Interface edits in a nanobody designed against a maturase-specific domain protein

The target was the group II intron maturase-specific domain-containing protein from a Lentisphaerota bacterium.

Target sequence: MGKTRTGIHAESLLRFRRKVRKLTARDRGRSLAAVIGELNSLLRGWGGYFRPGLCETLAGELDHWIRRRLRAYVWTQWQLPRTRVSNLVERGTAQRWAVAVGNTRKGAWRLSKNGTVCAALPDDWFTRSAGVILLGSFCQ

Starting nanobody, numbered sequentially rather than by an antibody scheme: EVQLVESGGGLVQAGGSLGLSCSASGLSIFFFAMGWYRQAPGKQREFVARIYVNGDTDYADTVKGRFTISRDNAKNTVYLQMNSLKPEDTAVYYCSSDYTEDTSYWGQGTLVTVSS

Computed backbone of the complex, before any changes:
Amino acid sequence: MGKTRTGIHAESLLRFRRKVRKLTARDRGRSLAAVIGELNSLLRGWGGYFRPGLCETLAGELDHWIRRRLRAYVWTQWQLPRTRVSNLVERGTAQRWAVAVGNTRKGAWRLSKNGTVCAALPDDWFTRSAGVILLGSFCQ
Amino acid sequence: EVQLVESGGGLVQAGGSLGLSCSASGLSIFFFAMGWYRQAPGKQREFVARIYVNGDTDYADTVKGRFTISRDNAKNTVYLQMNSLKPEDTAVYYCSSDYTEDTSYWGQGTLVTVSS
């Protein structure tokens, strides 16, 4: 029921998720701009093709996960604690929280759910400023 | 404090070219969409060009093919190359930065005058 309610086969979703994971793999060494460009090509093609079966609930779940992938990517790109602290402060994080989060030994995937990191890279930033074409834009 | 400072404005003959720049301080433009708007006397401020973090660009129809926006993140600067200028392009040009709906900044503007 849930898998077929959207008109999109589970195998297609698994393949899509695999492609997104490959494009956003944190060990690629590609610039954020290049990753977003590649990701947008995938999202335009897949979202356009599956538009008739792409409901708001599924698009929202996939978009949440894509944003998390990108937050982890950005966190990894910052690399050094001083860079992470500086970027968090610049995005409105209080100094003491930026120092605490920026100096963490926790991995990027765990940090991509962190409230401080999410507040620094909020949902609307991805579409408004970063240029990400999220699946919600294809929903009817 | 955040400042956006435009430069490069001036008087130019129709058909000519002019390059504007916008230097940012107090923020790193890397994570911002950067843009140019313009306002002619007695008219509303209008969109000219925008460049996103990923490098994608948007242009107003009235400037497509003539204007090019670009950015240099290392210099914390955004540029507007204006070619084939027309008297209708006469305006004060404003640099903008945009992060979220609630976070945007504006420069003071630079005057561009295009004489016929």

All structures and outcomes were computed, and none was confirmed by experiment.

Candidate 1 changed binder Ser28 to Ile, Phe31 to Val, Tyr52 to Arg and Thr100 to Gly. In CDR1, Ser28 had grazed target Glu90, and Phe31 had nestled among target Val74, Trp78, Arg91, Leu121 and Trp125. Tyr52 in CDR2 had covered target Arg128, Ser129 and Gly131, and Thr100 in CDR3 had touched target Pro122, Asp124 and Arg128. The edits were predicted to weaken binding greatly. No reliable pose emerged, possibly because two aromatic rings had left the interface.

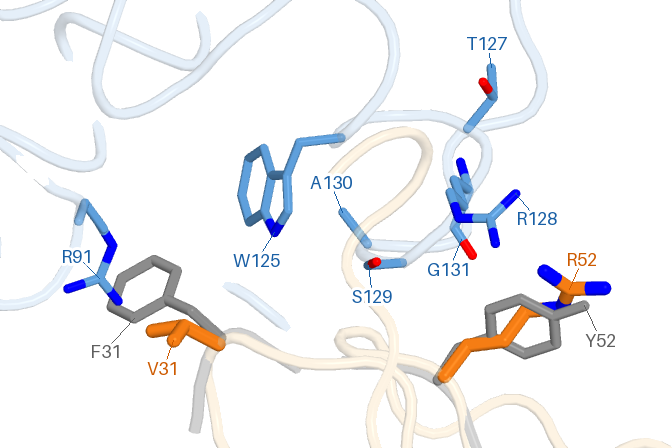
Phe31 to Val and Tyr52 to Arg are overlaid on the parent pose near target Trp125 and Arg128, with old side chains gray, new ones orange and target residues blue. These views use one predicted model apiece and draw its polar contacts as dashes; the text goes by what most predictions agree on, which may be fewer bonds.

Candidate 2 carried Leu27 to His, Phe31 to Asp and Asp56 to Glu. Beside the well-packed Phe31, Leu27 had only brushed target Glu90, while Asp56 in CDR2 had skimmed target Asn40 and Gly131. It ranked far worse than the parent sequence and could not be placed with confidence. A carboxylate in the largely hydrophobic site of Phe31 was a plausible cause, although it was not tested alone.

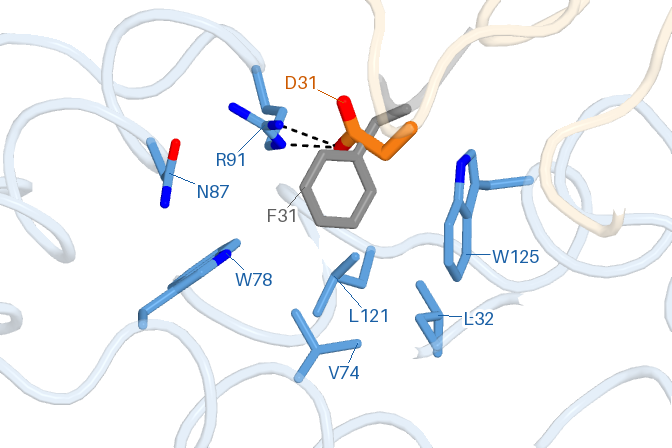
Phe31 to Asp is shown with target Val74, Trp78 and Trp125.

Candidate 3 combined binder Ala33 to Asn, Asp98 to Gln and Tyr99 to Met. Ala33 in CDR1 had rested on target Ser129. In CDR3, Asp98 had formed a salt bridge with target Arg128, and Tyr99 had lain against target Arg91, Pro122 and Trp125. The candidate came out far behind in the prediction. Its pose was uncertain, but losing both the charge pair and the ring may have undermined CDR3.

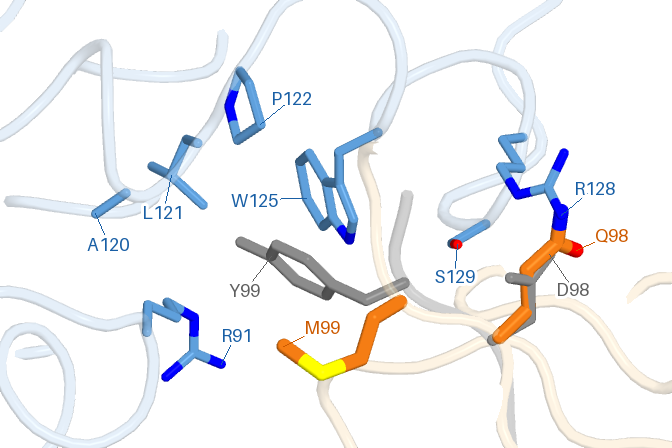
Tyr99 to Met and Asp98 to Gln are overlaid on the parent pose near target Trp125 and Arg128.

Candidate 4 changed binder Ser28 to Gly, Phe32 to Ala, Ala33 to Gly and Tyr52 to Leu. Ser28 had bordered target Glu90, and the others had touched target Ser129, Phe32 only faintly. It was expected to be a weaker binder. No dependable contacts could be read, though the smaller side chains may have reduced packing and loosened CDR1.

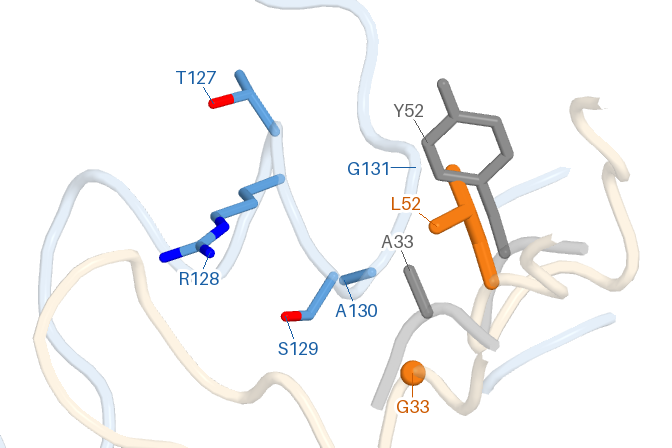
Binder Tyr52 to Leu and Ala33 to Gly appear beside target Arg128 and Ser129.

Candidate 5 joined Phe31 to Asp, Asn54 to Lys, Asp98 to Gln and Tyr99 to Leu. Asn54 in CDR2 had touched target Ile36 and hydrogen-bonded to the target backbone at Ala130 and Gly131, while the others had engaged target Trp125 or Arg128. Predicted binding was sharply diminished. With no trustworthy pose and several contacts altered together, no single edit could be blamed.

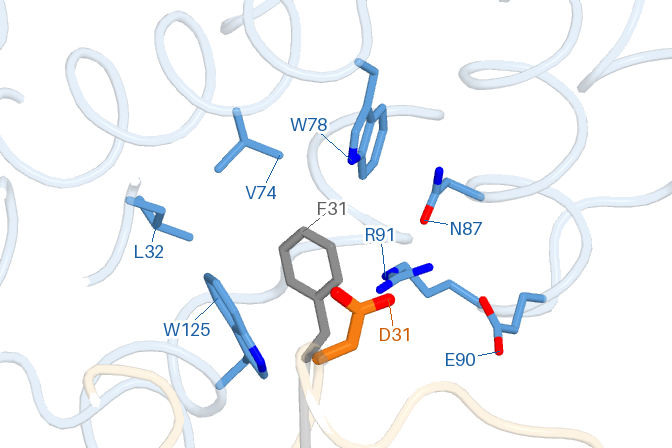
Phe31 to Asp is overlaid on the parent pose near target Trp78 and Trp125.

Candidate 6 changed only Asp98 to Glu, at the salt bridge with target Arg128. It ranked better and became the parent sequence. Glu98 kept the bridge and a backbone hydrogen bond to target Ser129, while binder Thr100 lost its backbone hydrogen bond to Arg128. The longer acid may have reached the arginine with less strain.

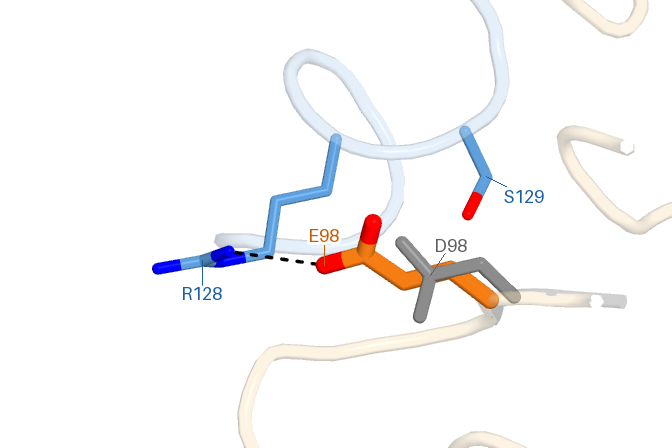
Asp98 to Glu is shown with target Arg128 and Ser129.

Candidate 7 introduced Phe31 to Pro, Asp56 to Arg and Tyr99 to Phe. Both rings had contacted target Arg91 and Trp125, Tyr99 had hydrogen-bonded to the backbone of target Ala120, and Asp56 had grazed target Asn40 and Gly131. The set was predicted to diminish binding severely. It yielded no credible pose from which to separate the effects.

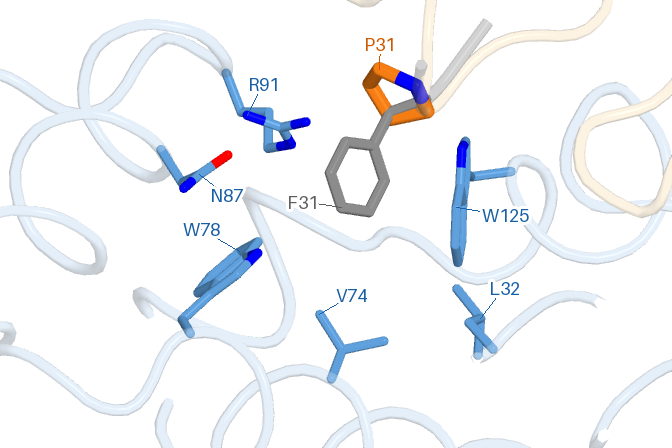
Phe31 to Pro is overlaid on the parent pose near target Arg91 and Trp125.

Candidate 8 carried Phe31 to Pro alone, replacing the ring that met target Val74, Trp78, Arg91 and Trp125. It ranked far worse, again without a reliable pose. This edit was therefore enough to account for candidate 7. This parent sequence probably depended on the ring's packing, or on a loop shape that proline disturbed.

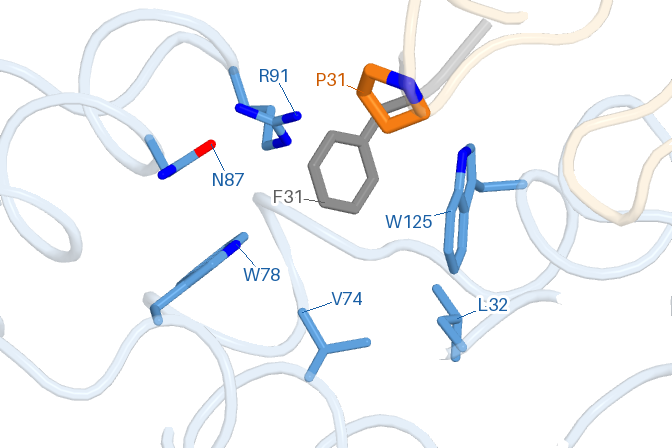
Phe31 to Pro is overlaid on the parent pose near target Val74 and Trp78.

Candidate 9 changed binder Phe31 to Val, Ala33 to Asn, Asp56 to Arg and Glu101 to Leu. The first three had lain by target Trp125, Ser129 and Gly131, respectively, and Glu101 in CDR3 had formed a salt bridge with target Arg128. A much weaker binder was expected. Its placement was unresolved, but Val31 and Asn33 had each appeared in earlier poorly ranked combinations, suggesting lost packing or crowding.

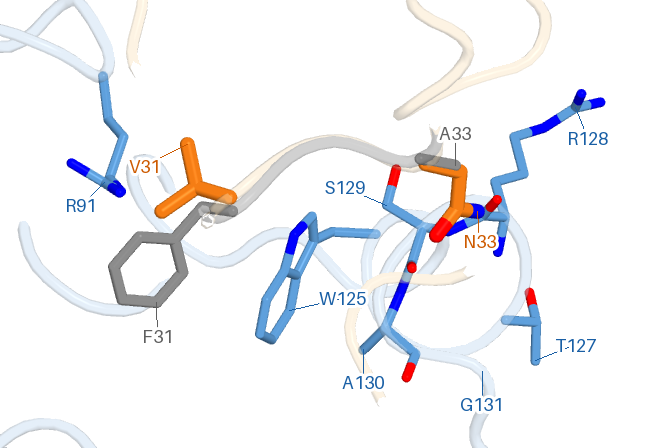
Binder Phe31 to Val and Ala33 to Asn are overlaid on the parent pose near target Trp125 and Ser129.

Candidate 10 combined Ser28 to Thr, Asn54 to Phe and Thr103 to Arg. Ser28 had brushed target Glu90, Asn54 had met target Ile36, Ala130 and Gly131, and Thr103 in CDR3 had lacked a stable contact. It came out ahead in the prediction, and all three edits were carried forward. Phe54 traded hydrogen bonds for packing against target Leu32, Ala33, Ile36 and Ala130, Arg103 hydrogen-bonded to the backbone of target Arg91, and Thr28 made no lasting contact. Binder Phe31 shifted from packing against target Val74, Trp78 and Trp125 toward Glu90. Covering the nonpolar patch with Phe54 plausibly helped, but its share was not isolated.

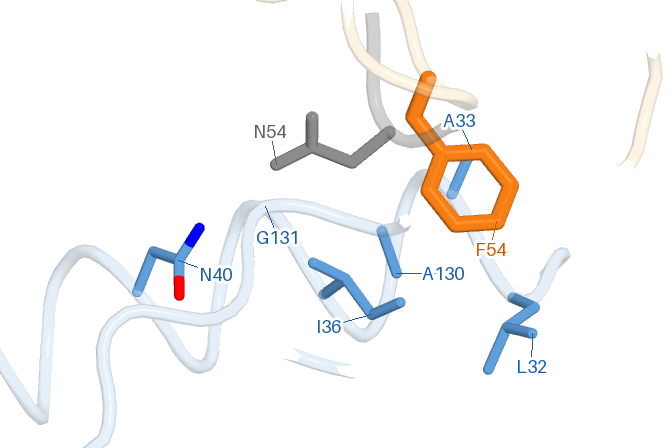
Asn54 to Phe is shown with target Leu32, Ala33 and Ile36.

Candidate 11 changed binder Ala33 to Tyr, Phe54 to Met and Tyr99 to Phe, residues that had touched target Ser129, the Ile36 patch and the Trp125 region, respectively. It ranked far worse. The nanobody adopted a different pose, with Tyr33 hydrogen-bonded to target Arg17, Met54 on target Ala10 and Leu14, and Phe99 among target Leu13, Leu58, Glu61 and Leu62. Tyrosine may have been too bulky to fit against Ser129.

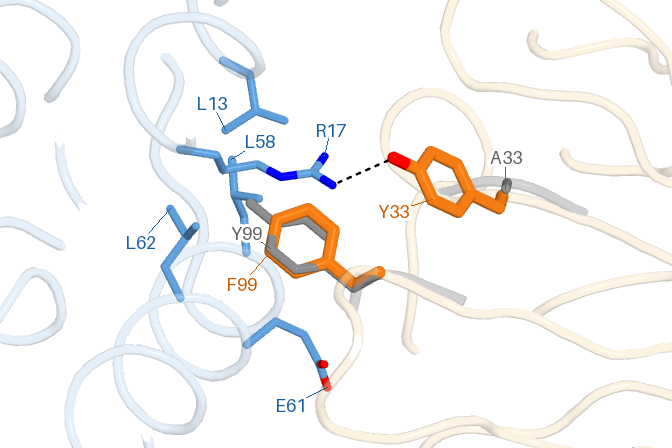
Binder Tyr99 to Phe and Ala33 to Tyr appear near target Leu13 and Arg17, with the parent binder overlaid on the new pose.

Candidate 12 made the single edit Tyr99 to Phe. The tyrosine had hydrogen-bonded to target Arg91 and the backbone of target Ala120. The edit was predicted to weaken binding. Phe99 still lay against target Arg91, Pro122 and Trp125 but lost both bonds, which pointed to a useful role for the hydroxyl.

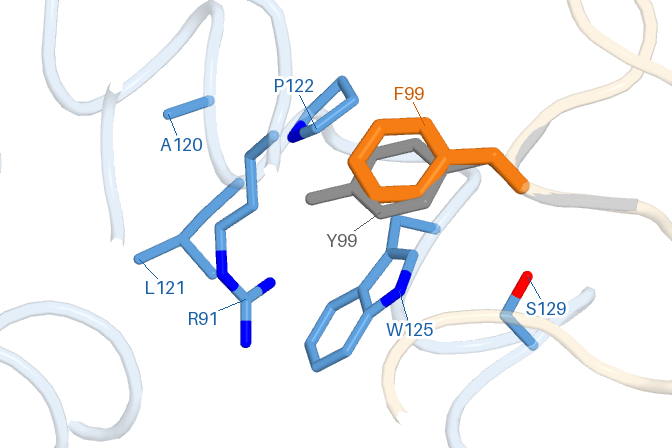
Tyr99 to Phe is shown with target Arg91, Ala120 and Trp125.

Candidate 13 changed only Asp56 to Arg, where the aspartate had scarcely reached target Asn40. Predicted to boost binding, it became the parent sequence. Arg56 hydrogen-bonded to the backbone of target Gly131 and leaned on target Ile133. Backbone hydrogen bonds to target Ser129 appeared at binder Phe31 and Ala33, and the one from Tyr99 disappeared. The longer reach of arginine apparently outweighed any repulsion from nearby target Arg44.

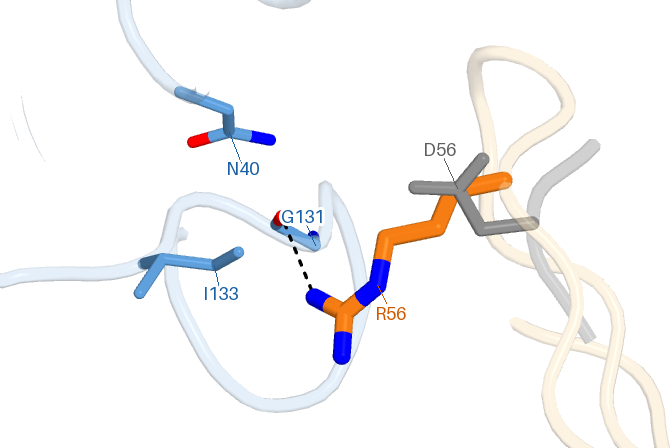
Asp56 to Arg is shown with target Asn40, Gly131 and Ile133.

Candidate 14 applied Phe31 to Pro to this parent sequence, in which the ring touched target Glu90 and Arg91. It ranked about level and was not carried forward. Pro31 kept only a backbone hydrogen bond to target Trp125, and backbone bonding to target Ser129 reverted to binder Tyr99. The contrast with candidate 8 suggested that the ring mattered less once it had left the hydrophobic site and other contacts supported the pose.

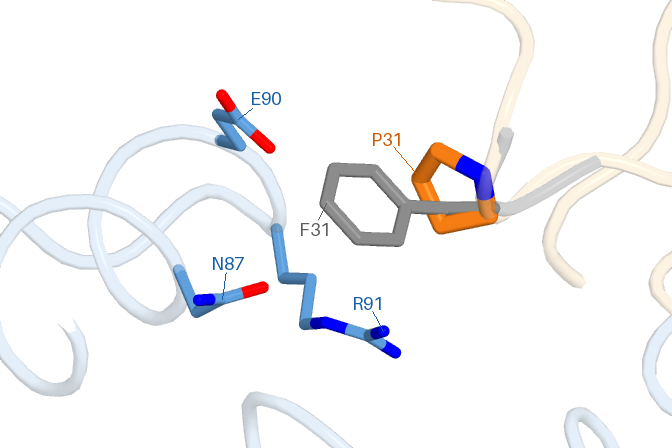
Phe31 to Pro is shown with target Asn87, Glu90 and Arg91.

Candidate 15 combined Val53 to Ala, Asp58 to Glu, Glu101 to Arg and Ser104 to Thr. Val53 in CDR2 had rested on target Ser129 and Ala130, and Glu101 had paired with target Arg128 while its backbone bonded to target Asp124. Binder Asp58 and Ser104 had made no persistent contact. The edits were predicted to strengthen binding and were kept. Ala53 retained only its backbone hydrogen bond to Ser129, and Glu58 and Thr104 found no steady partner. Arg101 kept the bond to Asp124 but now lay against the like-charged Arg128. These local changes did not explain the gain, which may have come from binder Phe31 returning to target Val74, Trp78 and Leu121.

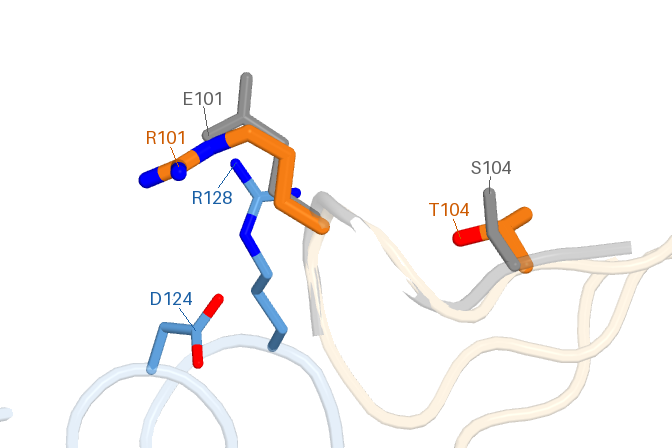
Glu101 to Arg and Ser104 to Thr are shown with target Asp124 and Arg128.

Candidate 15 was the best design overall, ranking far better than the start with a confidently predicted interface. It carried Ser28 to Thr, Val53 to Ala, Asn54 to Phe, Asp56 to Arg, Asp58 to Glu, Asp98 to Glu, Glu101 to Arg, Thr103 to Arg and Ser104 to Thr.

Final sequence: EVQLVESGGGLVQAGGSLGLSCSASGLTIFFFAMGWYRQAPGKQREFVARIYAFGRTEYADTVKGRFTISRDNAKNTVYLQMNSLKPEDTAVYYCSSEYTRDRTYWGQGTLVTVSS

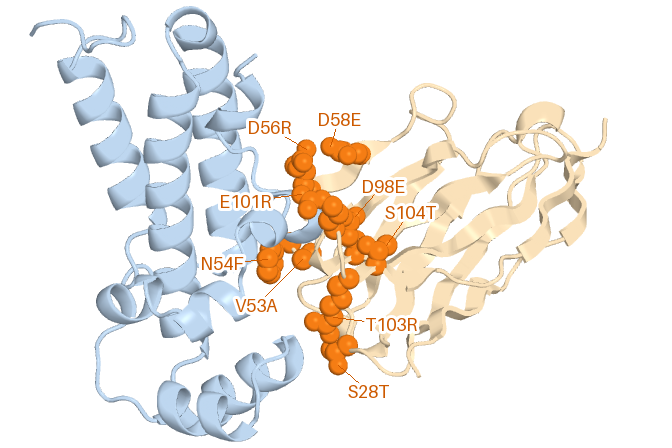
The final complex is shown with the target pale blue, the binder pale orange and the edited side chains as orange spheres.

The predictions favored a binder that surrounded the target helix bearing Trp125, Arg128 and Ser129. Single edits supported Glu over Asp at binder position 98 for the salt bridge, Tyr at 99 for its hydrogen-bonding hydroxyl, and Arg at 56 to reach target Gly131 and Ile133. Binder Phe31 suited the hydrophobic site at target Val74 and Trp78, although it was dispensable in a parent sequence where it sat elsewhere. Combined edits pointed less firmly to aromatic rings at binder positions 52 and 54, a small alanine at 33, and an arginine at 103 reaching the target backbone around Glu90. The predictions disfavored removing the Tyr99 hydroxyl, along with combinations that put Asp or Val at binder position 31, enlarged 33 or neutralized 98.